Interviewer: The target is a lipocalin-like domain-containing protein from Flavobacterium: MKKIVIVFCILILTASCKSQNEDFTLIGKWKPIESTGSNGANKFTTKIEDGNEITFEKNNIVIDHLNNKGKYEFTGDSLHLVFDKEEFYYFCRTDKRNAKKMSLDPVNAEYQFICDEGCSTIYKKTE

The starting antibody Fv is: VH: QVQLVQSGAEVKKPGASVKVSCKAFGYTFTTYYIHWVRQAPGQGLEWVGWINLNSGDTNYAQKFQGRVTMTRDTSISTAYMELSRLRSDDTAVYYCARSEPIYEKKDIWGQGTMVTVSS VL: DIQMTQSPSSVSASVGDRVTIACRASESIRRYLNWYQQRPGKAPQLLIYAAYYRGSGVPSRFSGSGSGTDFTLTINSLQPEDFATYYCQQDYSSPFTFGGGTKLEIK

Co-folded model of the target and the binder:
């Protein structure tokens, strides 16, 4: 009785961590909500309405907004998407305080940044 | 103009408490985090903790846990850091700095508040 | 806690020189690395975030590189106003620790 109660309370306490989001998973449906960029003179942020959703499934399956099916690899913060004849490379940066938010930052095939001042798309998990 | 303005210098005795304020201007206060960072004379930067200005959630470095309290008043766009049971090695300049969501970069800093703890 | 080690602790250089400052993390922090400049008597200012991105208004002579545990800040064509102390900071895992700093002195 006493031992079971102690274990249950400890598990509850550890499940409420706020500072580092250990519950992040790429699996799910994501909607772009914001993008950032630079025109060489100024940095700007633009809200995205009705942005193209993307879905990541088990077994490394990615589905775009047109229901095209591709494959993905996600290692550390490096994300690689392969659709029929197109490949995309990103760094994924997670919101430590919100498991339903992430940033995808485009990079080249050698995982080199292509924007000196930042070009990120912020996604919100919808499912 | 986007800026953070901190309260003035404080001189305290060991065992006392200090509360430093950090008032934001020129941006939407609640969409950011405030970090507190201190610097002892002639020393490097030391992270104290952060506060989520929307929710009030906090995260403190372990060495300050139990002595520091971070709060905010959204109606006046002001964040606070209170440090209790002061000792001489708490003598430092205390900075507030905002961070954007996802990137913890501190793009705007307050001018600093000198806290001197001496007997 | 993740420990951040900067080298060198100080460096002297001439206007126009290229200067490189190193920062090493005790474990992988991926690209969760920021660089700050602090001029004497002033608050720190953001230079680089995400190991690579320049902060707003930061001159193009400043660049960052690295990932994992080893990072560099490079200043091309050093200017008199670059006399300052430079700090790296990881923002991968709380507590968000700083490096010990590198003091840059202009000859």
């Amino acid at each position: 009785m006493k031992k079971i109660v102690i274990v249950f309370c400890i598990l509850i306490l550890t499940a409420s961590c706020k500072s580092q989001n250990e519950d992040f998973t790429l699996i799910g449906k994501w909607k772009p909500i914001e993008s950032t960029g630079s025109n060489g003179a100024n940095k700007f942020t633009t809200k995205i309405e009705d942005g193209n959703e993307i879905t990541f499934e088990k077994n490394n399956i990615v589905i775009d907004h047109l229901n095209n099916k591709g494959k993905y690899e996600f290692t550390g913060d490096s994300l690689h998407l392969v659709f029929d004849k197109e490949e995309f490379y990103y760094f994924c940066r997670t919101d430590k305080r919100n498991a339903k938010k992430m940033s995808l930052d485009p990079v080249n095939a050698e995982y080199q940044f292509i924007c000196d001042e930042g070009c990120s798309t912020i996604y919100k998990k919808t499912e | 103009q986007v800026q953070l303005v901190q309260s003035g210098a404080e001189v305290k005795k060991p065992g006392a408490s200090v509360k430093v304020s950090c008032k934001a201007f020129g941006y939407t206060f609640t969409t950011y985090y405030i970090h507190w960072v201190r610097q002892a004379p002639g020393q490097g930067l030391e992270w104290v903790g952060w506060i989520n200005l929307n929710s009030g959630d906090t995260n403190y470095a372990q060495k300050f846990q139990g002595r520091v309290t971070m709060t905010r008043d959204t109606s006046i766009s002001t964040a606070y850091m209170e440090l209790s049971r002061l000792r001489s090695d708490d003598t430092a300049v205390y900075y507030c700095a905002r961070s954007e969501p996802i990137y913890e970069k501190k793009d705007i800093w307050g001018q600093g508040t000198m806290v001197t703890v001496s007997s | 806690d993740i420990q951040m080690t900067q080298s060198p602790s100080s460096v002297s250089a001439s206007v126009g020189d290229r200067v490189t400052i190193a920062c090493r993390a005790s474990e992988s922090i991926r690209r969760y690395l920021n660089w700050y400049q602090q001029r004497p008597g002033k608050a720190p200012q953001l230079l680089i975030y995400a190991a690579y991105y320049r902060g707003s208004g930061v001159p193009s002579r400043f660049s960052g590189s690295g990932s994992g545990t080893d990072f560099t800040l490079t200043i091309n064509s050093l200017q008199p106003e670059d006399f300052a102390t430079y700090y790296c900071q990881q923002d991968y895992s709380s507590p968000f620790t700083f490096g010990g700093g590198t003091k840059l002195e202009i000859k």

Designer: All structures and binding effects here are model predictions, so experiments might show something different.

Interviewer: The first step is L:Y52Q/L:Y53L, numbering each chain sequentially, with L: for light, H: for heavy and no prefix for the target. What happens?

Designer: Predicted affinity is about the same, so the start remains the parent sequence. Both CDR-L2 replacements still rest against F113, but the hydrogen bonds to D116 and D105 disappear. L:A50 now meets F113 too, which may compensate.

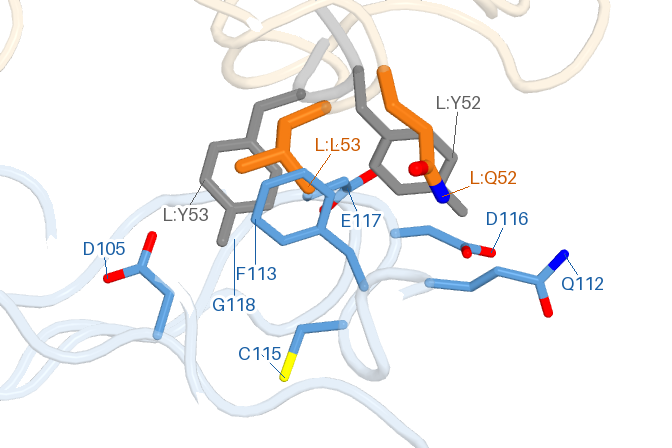
L:Y52Q/L:Y53L near D105, F113 and D116, with old side chains gray, new ones orange and target residues blue. These views use one predicted model apiece and draw its polar contacts as dashes; the text counts only contacts that most of the models share.

Interviewer: How does H:D57K/H:I102L do?

Designer: It ranks far worse and is dropped. In the parent, H:I102 in CDR-H3 nestles among R93, D95, M102, S103 and I122, while H:D57 has no stable contact. The variant cannot be placed reliably on the target, leaving the cause open.

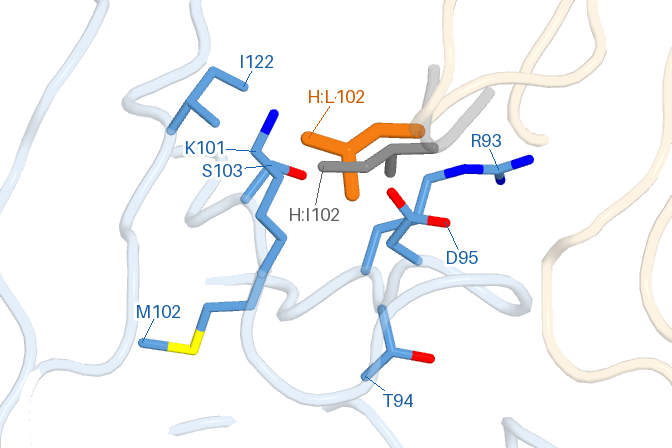
H:I102L with R93, M102, S103 and I122.

Interviewer: And H:Y33E/L:Y49Q/L:Y53T?

Designer: Predicted affinity is far lower, so the parent stays. These tyrosines serve different spots: H:Y33 lies against R97, L:Y49 hydrogen-bonds to K43 and the E117 backbone, and L:Y53 covers the loop around F113. Losing all three may remove too much support, though the variant's pose is uncertain.

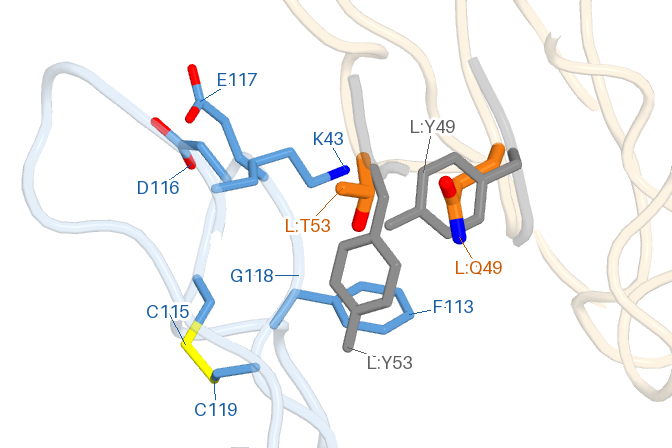
L:Y49Q/L:Y53T overlaid on the parent's pose, near K43, F113 and E117.

Interviewer: What about the single edit L:R30L?

Designer: It is predicted to boost binding and enters the parent sequence. Both side chains at this CDR-L1 position touch G76 and D77. The salt bridge to D77 comes from neighbouring L:R31, so leucine may preserve the packing without a redundant charge.

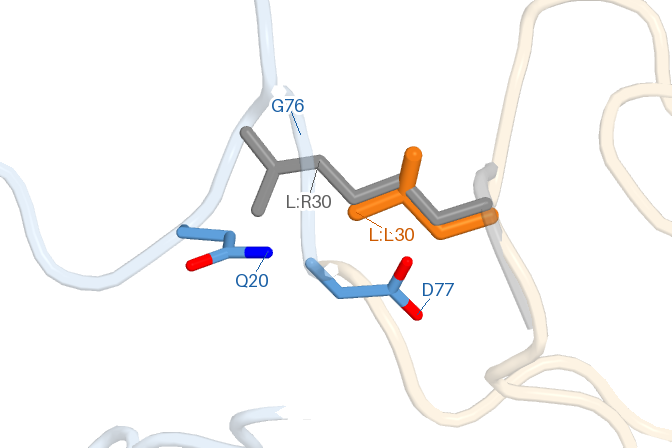
L:R30L beside G76 and D77.

Interviewer: What does L:S56Y do?

Designer: The ranking hardly moves, and serine stays. It only grazes A41, N42 and K43 from CDR-L2, and the larger tyrosine finds no lasting contact.

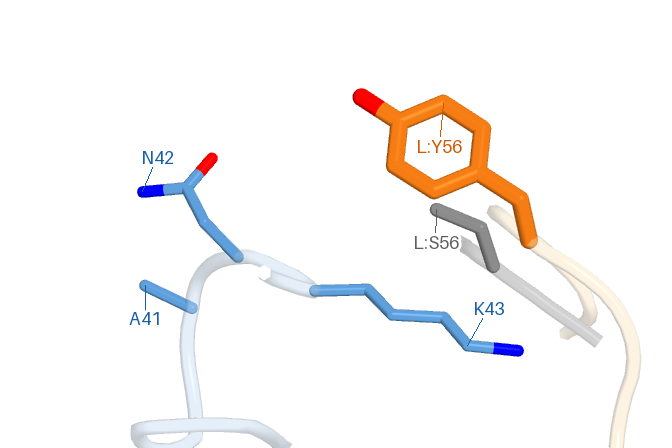
L:S56Y with A41, N42 and K43.

Interviewer: How does H:P101D/H:K106F compare?

Designer: This CDR-H3 pair ranks better and is carried forward. H:D101 keeps the backbone hydrogen bond to R97 and adds packing and a salt bridge with K101, despite sitting near the like-charged D95. Neither residue at H:106 steadily touches the target, but this step cannot separate the two edits' effects.

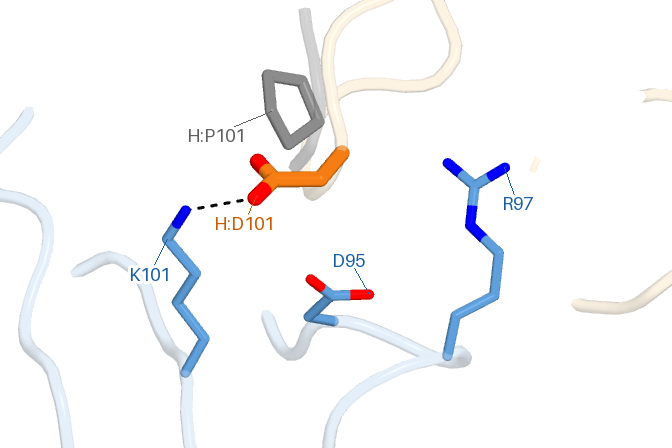
H:P101D among D95, R97 and K101.

Interviewer: What happens with H:I102R?

Designer: It is predicted to diminish binding, so isoleucine stays. Arginine retains the backbone bond to R93 and contact with S103 and I122, but loses packing against R93, D95, K101 and M102. Neighbouring H:Y103 also loses its hydrogen bonds to D105 and S120. A long, charged side chain seems to fit poorly against these strands.

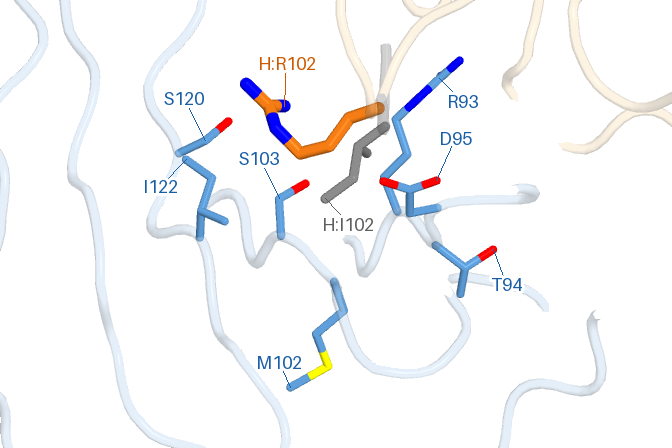
H:I102R with R93, M102, S103 and I122.

Interviewer: And the step H:Y103S/L:R31N/L:D91G?

Designer: That ranks far worse and is set aside. It removes the tyrosine that bonds to D105 and S120, along with the charges that pair L:R31 with D77 and L:D91 with R93. These may be anchors, but no dependable pose emerges, and no single edit can be blamed.

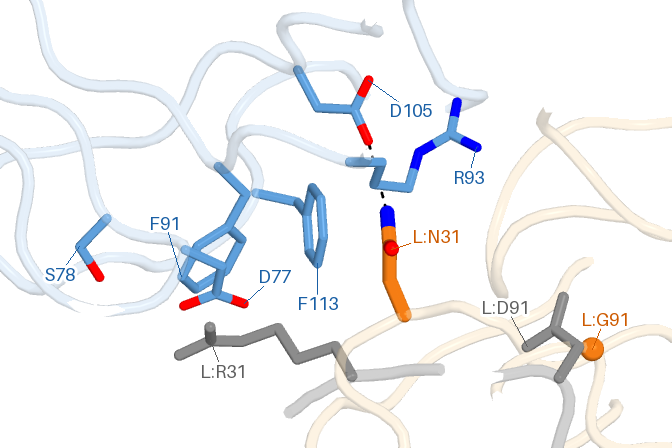
L:R31N/L:D91G near D77, F91, R93 and F113.

Interviewer: Where does H:W50E/L:L30K/L:Y32S land?

Designer: About level with the parent sequence, which is kept. H:E50 trades tryptophan's packing against R97 for a salt bridge, and L:K30 still touches G76 and D77. L:S32 gives up tyrosine's packing against R93 and K96 and its bond to the T94 backbone. Gains and losses may cancel.

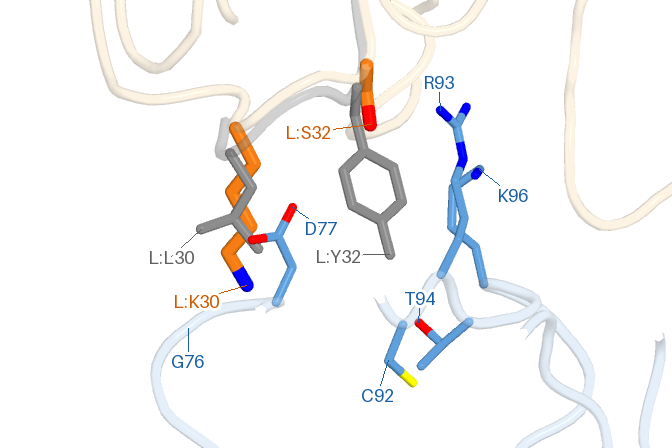
L:L30K/L:Y32S with G76, D77, R93, T94 and K96.

Interviewer: What about H:Y32S/H:D101N/H:I102L?

Designer: Predicted affinity is lower, and none is retained. Neutral H:N101 loses the K101 salt bridge and the backbone bond to R97, while H:E104 now lies near the acidic D95. Leucine keeps most of isoleucine's contacts, and H:32 has no stable contact either way. The losses at H:101 are one possible cause, but leucine's different shape could also matter.

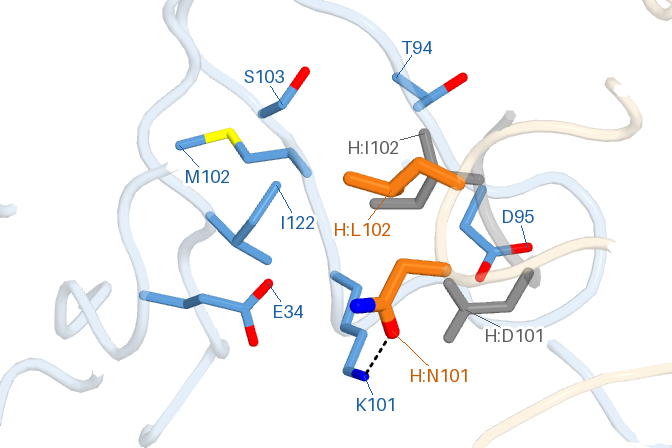
H:D101N/H:I102L near D95, K101, M102 and I122.

Interviewer: How does L:Y53F/L:Y92Q fare?

Designer: It is predicted to diminish binding sharply, so the parent stands. Without its hydroxyl, L:F53 cannot hydrogen-bond to D105, and the bonds from H:D101 to R97 and L:Y49 to E117 also go. L:92 only brushes K96 before and after. Yet L:Y53L lost the D105 bond in a step with little net effect, so that bond alone does not explain this drop.

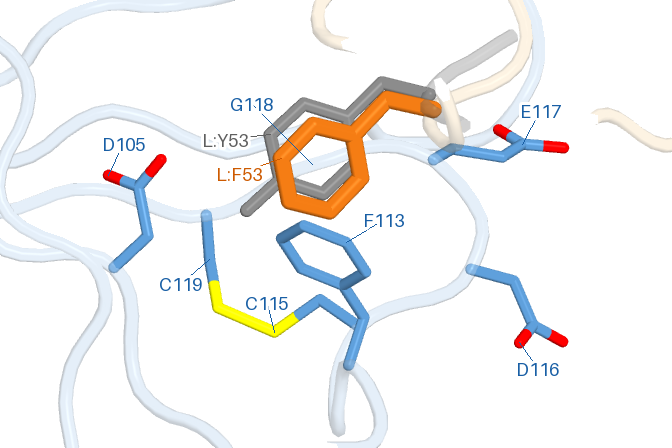
L:Y53F with D105, F113, C115 and E117.

Interviewer: What comes of H:D101P/L:Y52F/L:S94D?

Designer: Predicted affinity is higher, and this becomes the parent sequence. L:D94 in CDR-L3 forms a salt bridge with R97 where serine had no stable contact, and H:E104 gains one with K96. L:F52 stays against F113 but loses the D116 hydrogen bond. Restoring proline gives up the K101 salt bridge while removing a charge near D95. Better charge pairing around K96 and R97 is a plausible reason, though no edit is isolated.

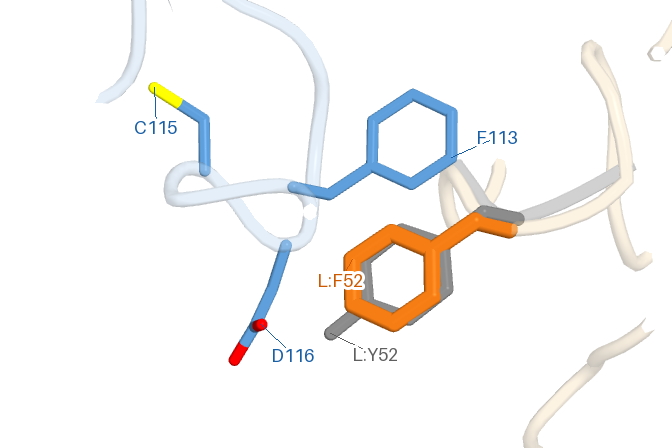
L:Y52F beside F113, C115 and D116.

Interviewer: And H:I102K?

Designer: It ranks far worse and is discarded. Lysine reaches S103 and I122 and makes a backbone bond to R93, but loses packing against R93, D95 and M102. Its neighbours suffer too: H:Y103 lets go of S103, and H:E104 loses its K96 salt bridge. As with arginine, this suggests a site suited to a compact, nonpolar side chain.

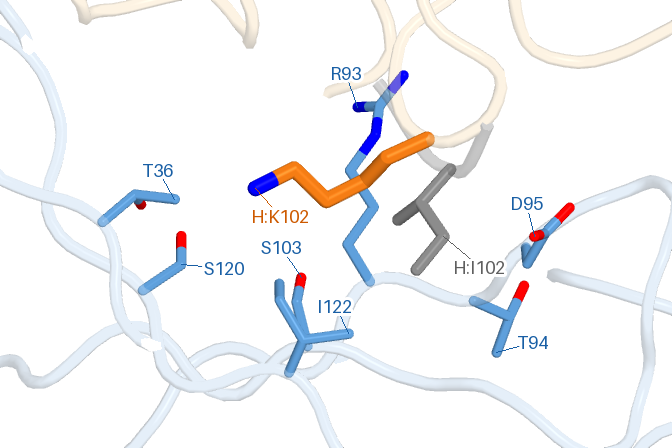
H:I102K with R93, D95, S103 and I122.

Interviewer: What does H:Y33K/L:F52Y/L:F96Q do?

Designer: It is predicted to diminish binding, so the parent is unchanged. L:Y52 regains the D116 bond, but the aromatic contacts of H:Y33 with R97 and L:F96 with K96 are lost. R97 also loses its salt bridges to H:E104 and L:D94, the latter switching to K96. Those rings may help hold the basic side chains beside their acidic partners.

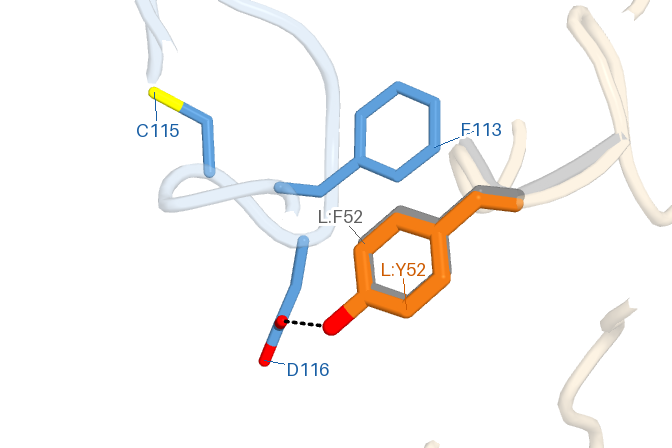
L:F52Y beside F113, C115 and D116.

Interviewer: Which design is best overall?

Designer: The one carrying H:K106F/L:R30L/L:Y52F/L:S94D, with H:101 back at proline. It ranks far better than the start, and its interface is confidently predicted: VH: QVQLVQSGAEVKKPGASVKVSCKAFGYTFTTYYIHWVRQAPGQGLEWVGWINLNSGDTNYAQKFQGRVTMTRDTSISTAYMELSRLRSDDTAVYYCARSEPIYEKFDIWGQGTMVTVSS VL: DIQMTQSPSSVSASVGDRVTIACRASESILRYLNWYQQRPGKAPQLLIYAAFYRGSGVPSRFSGSGSGTDFTLTINSLQPEDFATYYCQQDYSDPFTFGGGTKLEIK

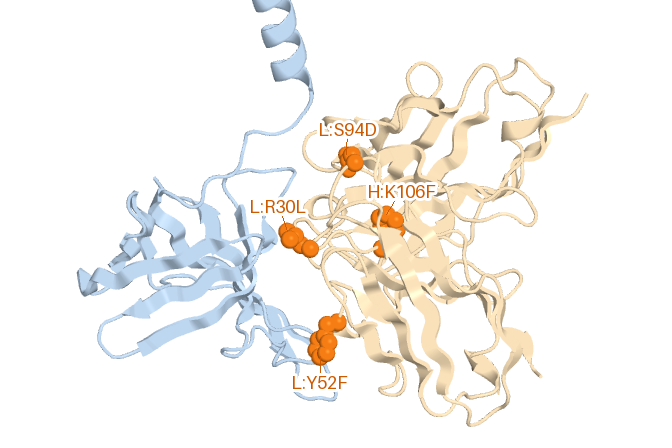
The whole final complex, with the target pale blue, the binder pale orange and side chains that differ from the start as orange spheres.

Interviewer: What does this target want from a binder?

Designer: The predictions most clearly favor isoleucine at H:102, against the strands bearing R93, M102 and I122. Around it, they favor keeping H:Y103 to hydrogen-bond with D105, acidic L:D91 opposite R93 and basic L:R31 opposite D77, although those three are only changed together.

At K96 and R97, the favored arrangement combines acids at H:104 and L:94 with aromatic rings at H:33 and L:96. The loop from F113 to G118 is met by L:Y49, L:F52 and L:Y53, with L:R54 pairing with D116. A hydroxyl at L:52 appears optional, and leucine is preferred to arginine at L:30.

The predictions argue against long, positive side chains at H:102 and against stripping several of the rings or charge partners around R93, K96 and R97 at once. They also suggest caution at L:53, where edits are only seen in combination and the results range from little change to a large loss.